A tyrosine on a loop of the target stood out in this binding site, its ring offering a broad surface between a helix and a strand that was open to backbone pairing. The target was a SpoOB alpha-helical domain-containing protein from Desulfallaceae, possibly just one domain of it, and the binder was a 66-residue minibinder.

Target sequence: MLELLSVQRHDFLNHLQIISGLLQLNRETEAREYIRTVSRDIVSLSKVVHLQVPEVAAVLLMAYNRAVSYQIEMAFDVQANLKDCTVPGEELASLLEELLNNIIDYLAPPEVAARKISIGIMGTEVSYSWQISFSAAPYAYPTRVEESAQRAVDNGVRLKLYITN

Starting binder: VKATVDDDANLDLEFEEGSSEVEDLEELISALTELVSKLRAKGQFSKARNWARARQFYQTKLKAAQ

Predicted complex (target, then binder):
């Protein structure tokens, strides 16, 4: 947890340096759009930090940092907090970690042009569902992603995948 | 697995507990066939070729499961 917070602070300083550079180059429109994007990402990450299953929050934040290192856009749509989730928290975190790492590995090669992942958490009470969308890579069907998704569902995770072309 | 293809040639995968491997492979192969057809109709031949290779992989896997 503290290590993840330190990495996020370092990224914040990098964001400020980029904004400053764009403004120094008189690229105000690009600076405004960058600020808007960063602000949206911070709000989404705040909702991830407040999930009631800290093991899952940690997995999502680590996946986000890993996606950034591969220049993969990762967005969150958190509409639930996972309170009273019937899947044990450590098991849910392990299944999601496997799935998200496989999606990141699928998109990581440099020849992949569309590098986007979207993670939605929906539902109420104890009936939560995960909706994960990611861009299609030009070279292979994501077999490992499918296998880890099936494994998650076999262990009680409600999950839907979308592969965008 | 329930596999469907939308008008924009995106693949929608919905997973179910305890599904039959053979039925899942048949469903996926059917969806990939439609996906390849839609991608070709849109002129996206490189993407269609990649998905056709994926379909061939699953056709082989289905044959082994029977």
């Amino acid at each position: 947890m503290l290590e993840l917070l330190s990495v996020q602070r370092h990224d914040f300083l990098n964001h400020l340096q980029i904004i400053s550079g764009l403004l120094q180059l008189n690229r105000e429109t690009e600076a405004r759009e960058y600020i808007r994007t960063v602000s949206r990402d911070i709000v989404s990450l705040s909702k991830v930090v407040h999930l009631q299953v800290p093991e899952v929050a940690a997995v999502l934040l680590m996946a986000y940092n890993r996606a950034v290192s591969y220049q993969i856009e990762m967005a969150f749509d958190v509409q639930a907090n996972l309170k009273d989730c019937t899947v044990p928290g450590e098991e849910l975190a392990s299944l999601l970690e496997e799935l998200l790492n496989n999606i990141i590995d699928y998109l990581a090669p440099p020849e992949v042009a569309a590098r986007k992942i979207s993670i939605g958490i929906m539902g109420t009470e104890v009936s939560y569902s995960w909706q994960i969308s990611f861009s299609a890579a030009p070279y292979a069907y994501p077999t490992r992603v499918e296998e880890s998704a099936q494994r998650a569902v076999d262990n009680g995770v409600r999950l839907k995948l979308y592969i965008t072309n | 697995v329930k596999a469907t293809v939308d008008d924009d040639a995106n693949l929608d995968l919905e997973f179910e507990e305890g599904s039959s491997e053979v039925e899942d492979l048949e469903e996926l192969i059917s969806a990939l066939t439609e996906l390849v057809s839609k991608l070709r109709a849109k002129g996206q031949f490189s993407k269609a070729r990649n998905w056709a290779r994926a379909r061939q992989f699953y056709q082989t896997k289905l044959k082994a499961a029977q």

All structures were computed, and the effect of each replacement was inferred from a model's assessment of the interface rather than measured.

That tyrosine, Tyr141, lay against the binder's second helix. Binder residues 9 to 13 ran along the target's final strand, which ended at Asn165, and the following binder loop met the target helix around Gln150. Each variant was built on, and compared with, the best design so far, called the template.

## Variant 1: position 50

Phenylalanine in place of the binder's Asn50 was predicted to be very harmful. Asn50 had rested on the target's Pro138 and hydrogen-bonded to its backbone, and the variant could not be placed reliably on the target. A large ring may have fitted poorly beside this loop.

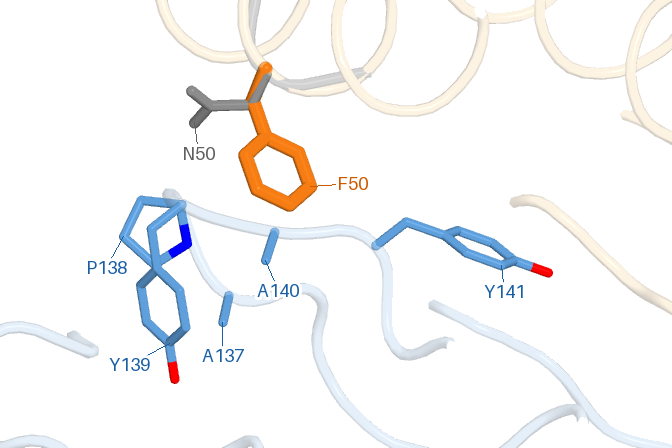
Phenylalanine (orange) in place of Asn50 (gray), overlaid on the template's pose, with target residues including Pro138 and Tyr141 in blue. Each close-up shows one of several predicted models, with close polar atoms joined by dashes; some don't hold up in repeat predictions, and the text doesn't count them.

## Variant 2: position 11

Tyrosine in place of the binder's Leu11 was expected to reduce affinity sharply. Like leucine, it paired with the backbone of the target's Ile163 and lay against that residue. However, the binder shifted and its Tyr58 left the target's Tyr141, suggesting that the larger side chain did not fit the original arrangement.

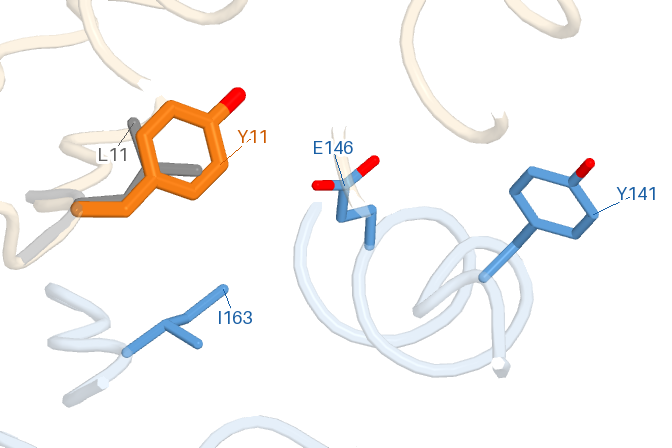
Tyrosine in place of Leu11, with target Tyr141, Glu146 and Ile163.

## Variant 3: positions 28 and 50

With threonine in place of Leu28 and phenylalanine in place of Asn50, the binder badly underperformed in silico. No dependable pose emerged. Leu28 had only grazed the target's Tyr141 and Glu146, and since Phe50 alone had done similar damage, little could be learned about threonine.

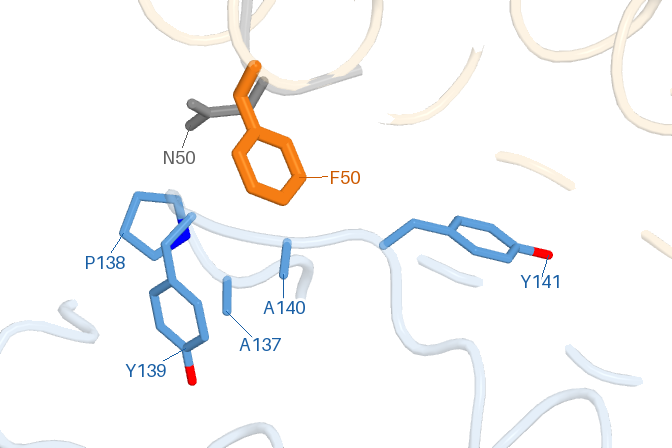
Phenylalanine in place of Asn50, overlaid on the template's pose near target Pro138 and Tyr141.

## Variant 4: positions 11 and 13

Phenylalanine in place of Leu11, together with valine in place of Leu13, was predicted to weaken binding greatly. These binder leucines had paired with the backbones of the target's Ile163 and Leu161, respectively, and the variant's position was uncertain. Either side chain could have upset the fit around the paired strands.

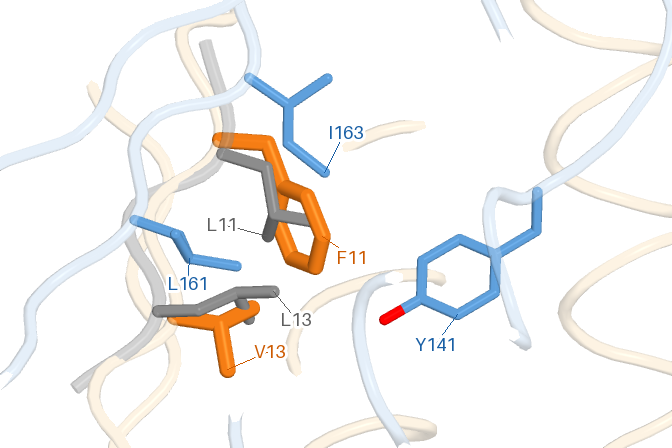
Phenylalanine and valine in place of Leu11 and Leu13, overlaid on the template's pose near target Leu161 and Ile163.

## Variant 5: position 15

A steep fall in affinity was expected with leucine in place of the binder's Phe15. This loop residue had nestled against the target's Glu146, Ala149, Gln150, Val153 and Leu161, and without it no convincing complex formed. Leucine, though also hydrophobic, probably could not fill the space between helix and strand as the ring did.

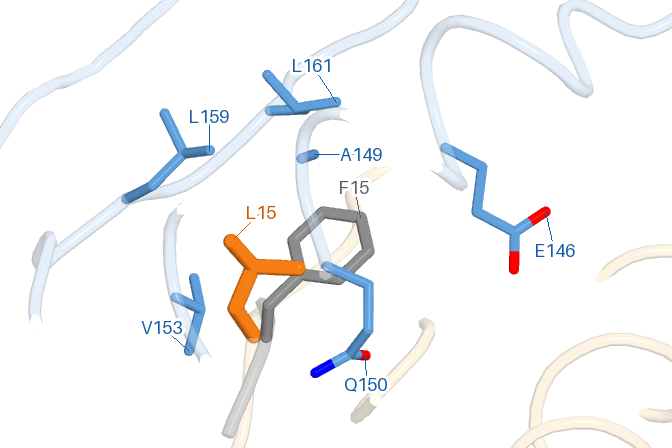
Leucine in place of Phe15, overlaid on the template's pose near target Ala149, Gln150, Val153 and Leu161.

## Variant 6: positions 13 and 54

Arginine in place of the binder's Leu13 and aspartate in place of its Ala54 were jointly predicted to be very harmful. Leu13 had paired with the target's Leu161, and Ala54 had touched its Tyr141. The variant had no trustworthy pose, perhaps because charges now faced largely nonpolar surfaces, though neither replacement was tested alone.

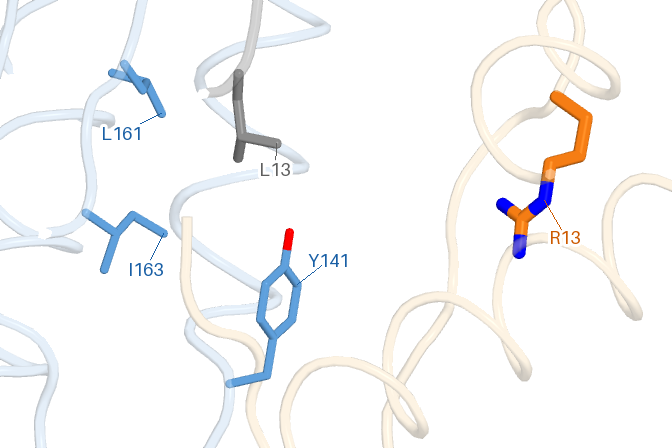
Arginine in place of Leu13, overlaid on the template's pose near target Tyr141, Leu161 and Ile163.

## Variant 7: positions 14 and 47

The binder with aspartate in place of Glu14 and tyrosine in place of Lys47 underperformed by a wide margin in silico. Asp14 lay against the target's Lys160, which glutamate had only brushed. Tyr47 gave up lysine's hydrogen bond to the target's Asn165 backbone and settled on Ala136, Ala137 and Pro138.

Other contacts appeared, but the binder's Phe15 lost the target's Glu146, and its Glu16 lost a backbone hydrogen bond to Gln150. The new packing apparently did not make up for these losses.

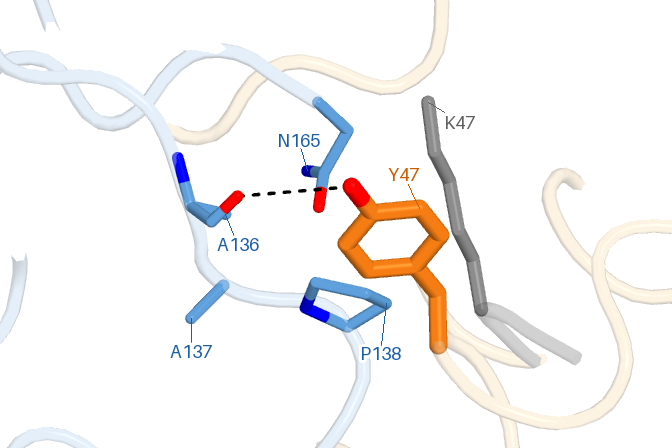
Tyrosine in place of Lys47, with target Ala136, Ala137, Pro138 and Asn165.

## Variant 8: position 12

Glutamate in place of the binder's Asp12 was predicted to strengthen binding. Both acids formed a salt bridge with the target's Lys160 and rested on Tyr162, so the contacts did not explain the gain. Glutamate is longer and generally suits strands better, which may have helped. This variant became the template.

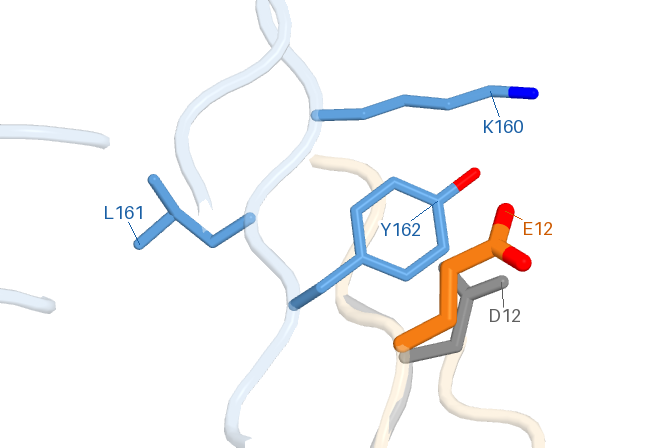
Glutamate in place of Asp12, with target Lys160 and Tyr162.

## Variant 9: positions 18 and 50

Alanine in place of the binder's Gly18, with tyrosine in place of its Asn50, was expected to reduce affinity severely. Gly18 had hardly reached the target's Asp154, while Asn50 had leaned on Pro138. The modelled placement became unreliable, echoing the earlier ring at position 50, although alanine could also have restricted the binder's loop.

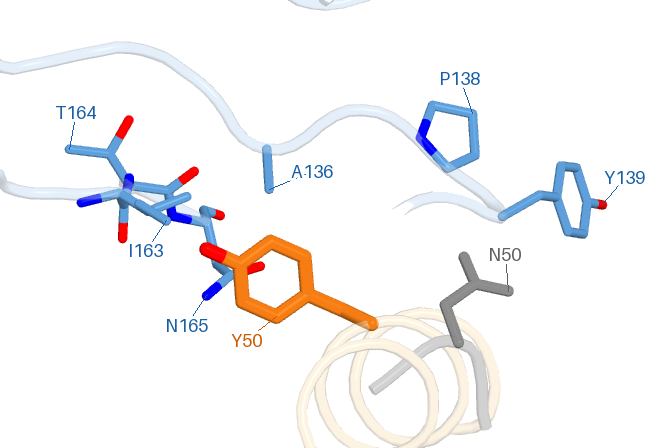
Tyrosine in place of Asn50, overlaid on the template's pose near target Pro138, Tyr139 and Asn165.

## Variant 10: positions 17 and 54

With proline in place of Glu17 and leucine in place of Ala54, the binder outperformed the template in silico. Pro17 kept the contact with the target's Val153, while Leu54 extended from the target's Tyr141 to Pro142. New hydrogen bonds joined the binder's Gly18 backbone to Asp154, its Ser19 to Gln150, and its Arg53 to the Pro138 backbone, although its Trp51 and Tyr58 left Tyr141.

Proline may have steadied the binder's loop, and leucine may have covered the tyrosine better, but their contributions could not be separated. Both were carried forward in the new template, alongside Glu12.

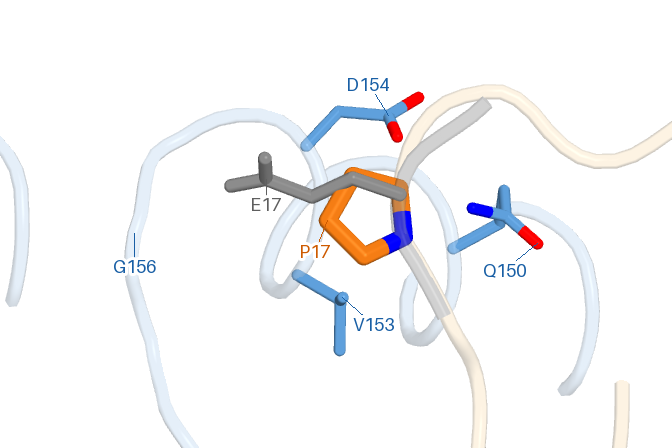
Proline in place of Glu17, with target Gln150, Val153 and Asp154.

## Variant 11: positions 11 and 13

Tyrosine in place of the binder's Leu11, plus alanine in place of its Leu13, was predicted to weaken binding drastically. The leucines had paired with the target's Ile163 and Leu161, whereas the variant found no credible pose. Tyr11 had already fared badly alone, leaving alanine's share unknown.

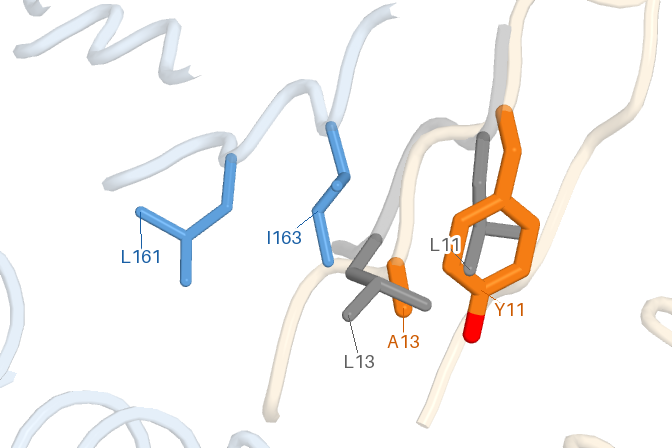
Tyrosine and alanine in place of Leu11 and Leu13, overlaid on the template's pose near target Leu161 and Ile163.

## Variant 12: position 16

Tyrosine in place of the binder's Glu16 was predicted to be harmless. Both residues hydrogen-bonded to the target's Gln150 through their own backbone, which probably explained why the side chain mattered little. The template kept glutamate.

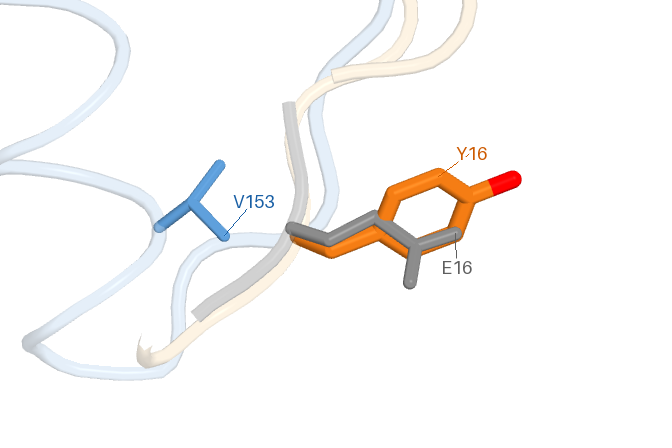
Tyrosine in place of Glu16, with target Val153.

## Variant 13: position 12

Affinity was expected to stay about the same with leucine in place of the binder's Glu12. The salt bridge to the target's Lys160 disappeared, but contact with Tyr162 remained. Charge therefore seemed dispensable, and what leucine shared with glutamate, a liking for strands and more bulk than aspartate, may have mattered more. Glu12 was retained.

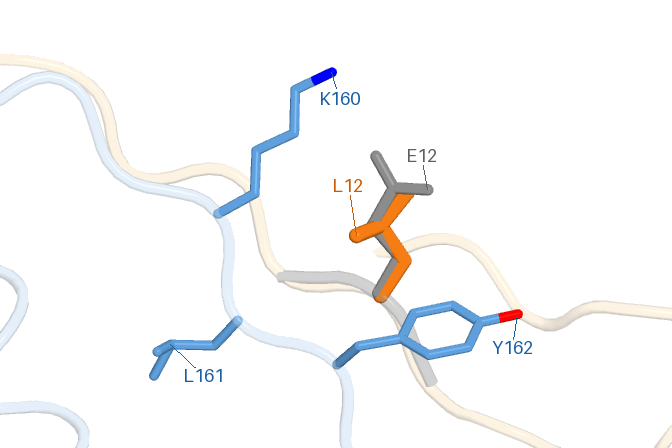
Leucine in place of Glu12, with target Lys160 and Tyr162.

## Variant 14: position 50

On the current template, phenylalanine in place of the binder's Asn50 was predicted to be highly harmful. The ring reached beyond the target's Pro138 to Ala140 and Tyr141. Meanwhile, the binder's Ser19 and Arg53 lost their hydrogen bonds to the target, and its Leu54 lost Pro142. The added bulk seemed to gain local contact at the expense of the wider fit.

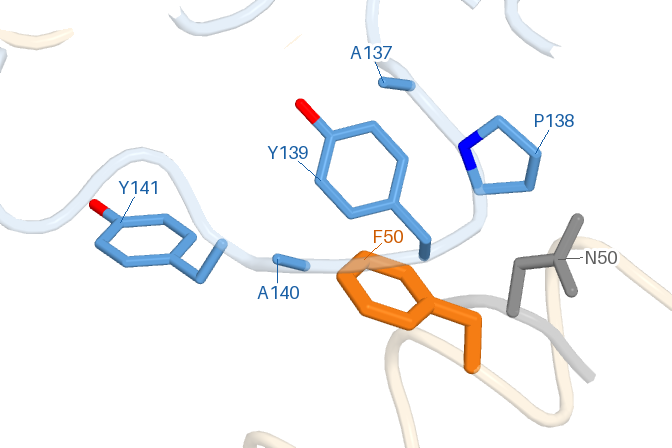
Phenylalanine in place of Asn50, with target Pro138, Ala140 and Tyr141.

## Variant 15: position 54

Arginine in place of the binder's Leu54 performed on a par with the template in silico. It lost the target's Pro142 but still lay on Tyr141, hydrogen-bonded to that residue's backbone and to Thr143, and formed a salt bridge with Glu146. The binder's Tyr58 gained packing against Glu146, while its Asn50 and Arg53 let go of Pro138. Gains and losses apparently balanced, and leucine stayed.

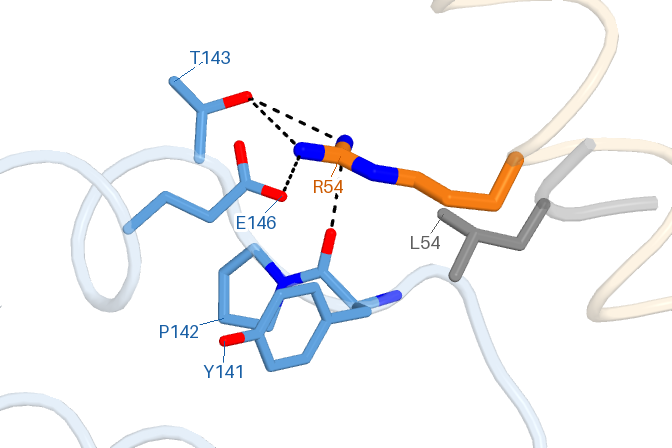
Arginine in place of Leu54, with target Tyr141, Thr143 and Glu146.

## Variant 16: positions 9 and 17

Leucine in place of the binder's Ala9 and valine in place of its Pro17 were together predicted to be harmless. Position 9 kept its backbone hydrogen bond to the target's Asn165, and position 17 still touched Val153. The binder's Gly18, Ser19 and Lys47 lost hydrogen bonds, perhaps offset by its Arg53 and Tyr58 settling against the target's Tyr139 and Glu146. Neither replacement was kept.

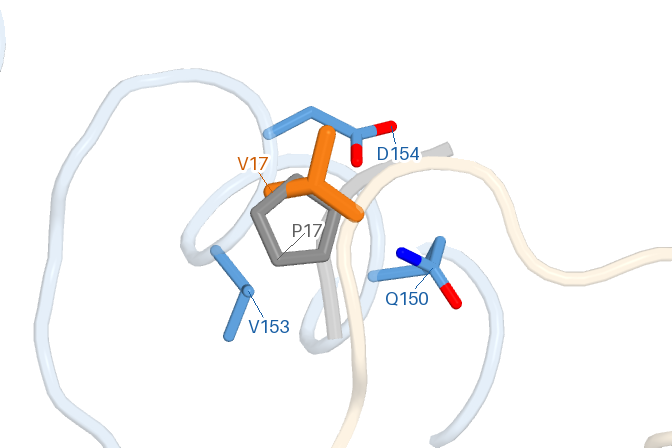
Valine in place of Pro17, with target Gln150, Val153 and Asp154.

## Variant 17: position 35

Glutamate in place of the binder's Leu35 was expected to reduce affinity substantially. This first-helix leucine had only skimmed the target's Asn165, and glutamate made no lasting target contact. The binder's Ala9 and Asn10 lost their hydrogen bonds to Asn165, its Lys47 and Asn50 formed new ones, and Asn50 left the target's Pro138. The charge may have disturbed the binder's own packing and so shifted the strand.

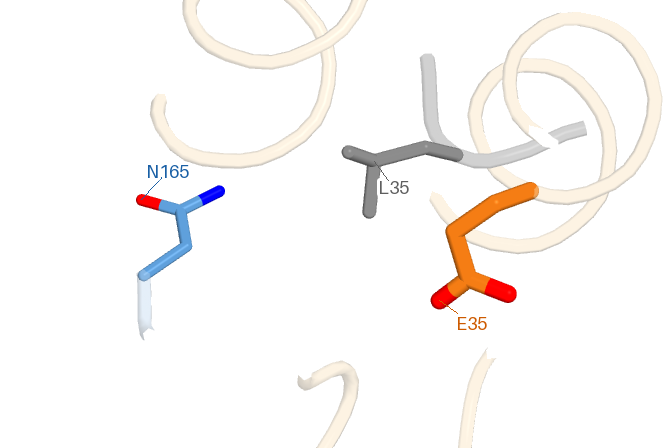
Glutamate in place of Leu35, with target Asn165.

## Variant 18: positions 47 and 51

A binder carrying asparagine in place of Lys47 and valine in place of Trp51 underperformed heavily in silico. Both original residues had hydrogen-bonded to the target's Asn165, and tryptophan had also covered Ala136 and Ile163. No secure pose remained, plausibly because the shorter side chains could not span the gap, though the responsibility of each was unresolved.

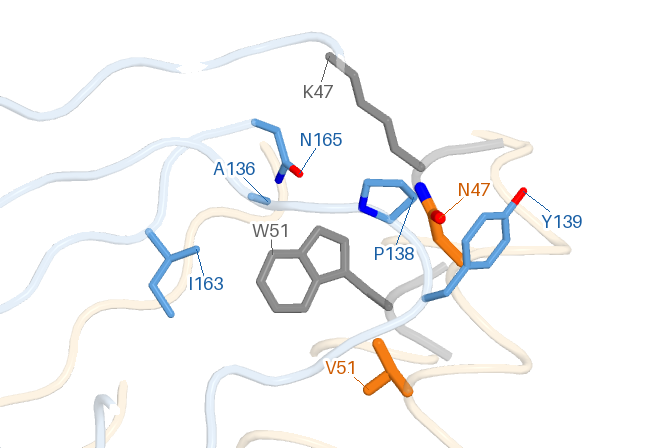
Asparagine and valine in place of Lys47 and Trp51, overlaid on the template's pose near target Ala136, Ile163 and Asn165.

## Variant 19: positions 19 and 53

Threonine in place of the binder's Ser19, with histidine in place of its Arg53, was predicted to leave binding essentially unchanged. Hydrogen bonds to the target's Gln150 and Pro138 backbone gave way to glancing contacts with Gln150 and Tyr141. Those bonds seemed to contribute little, and the template stood.

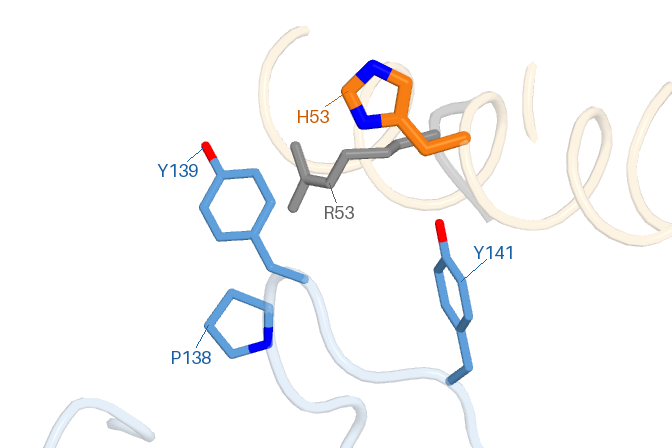
Histidine in place of Arg53, with target Pro138, Tyr139 and Tyr141.

## What the predictions favored

The best design was variant 10, carrying Glu12, Pro17 and Leu54. It far outperformed the starting binder in silico, and its interface was modelled with confidence.

Final binder: VKATVDDDANLELEFEPGSSEVEDLEELISALTELVSKLRAKGQFSKARNWARLRQFYQTKLKAAQ

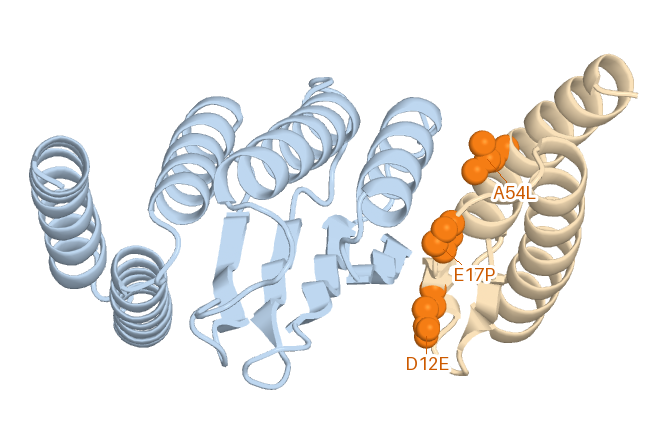
The final complex, with the target in pale blue, the binder in pale orange, and side chains that differ from the start as orange spheres.

The predictions favored a binder strand paired with the target's Leu161 and Ile163, with leucines retained at binder positions 11 and 13 and glutamate or leucine at 12, against the target's Tyr162. They favored phenylalanine at binder position 15, between the target's helix and strand, and proline or valine at 17, against Val153.

On the binder's second helix, leucine or arginine at 54 suited the target's Tyr141, which the binder's Phe57 also touched. Lys47 and Trp51 appeared worth keeping beside the target's Asn165, although they were only replaced in combinations. Binder positions 9, 16, 19 and 53 tolerated the replacements tried.

The predictions argued against aromatic rings at binder positions 11 and 50, a smaller side chain at 15, and an acid at 35. Preserving the fit across the target's strand, helix and loop seemed to matter more than adding contacts at any one spot.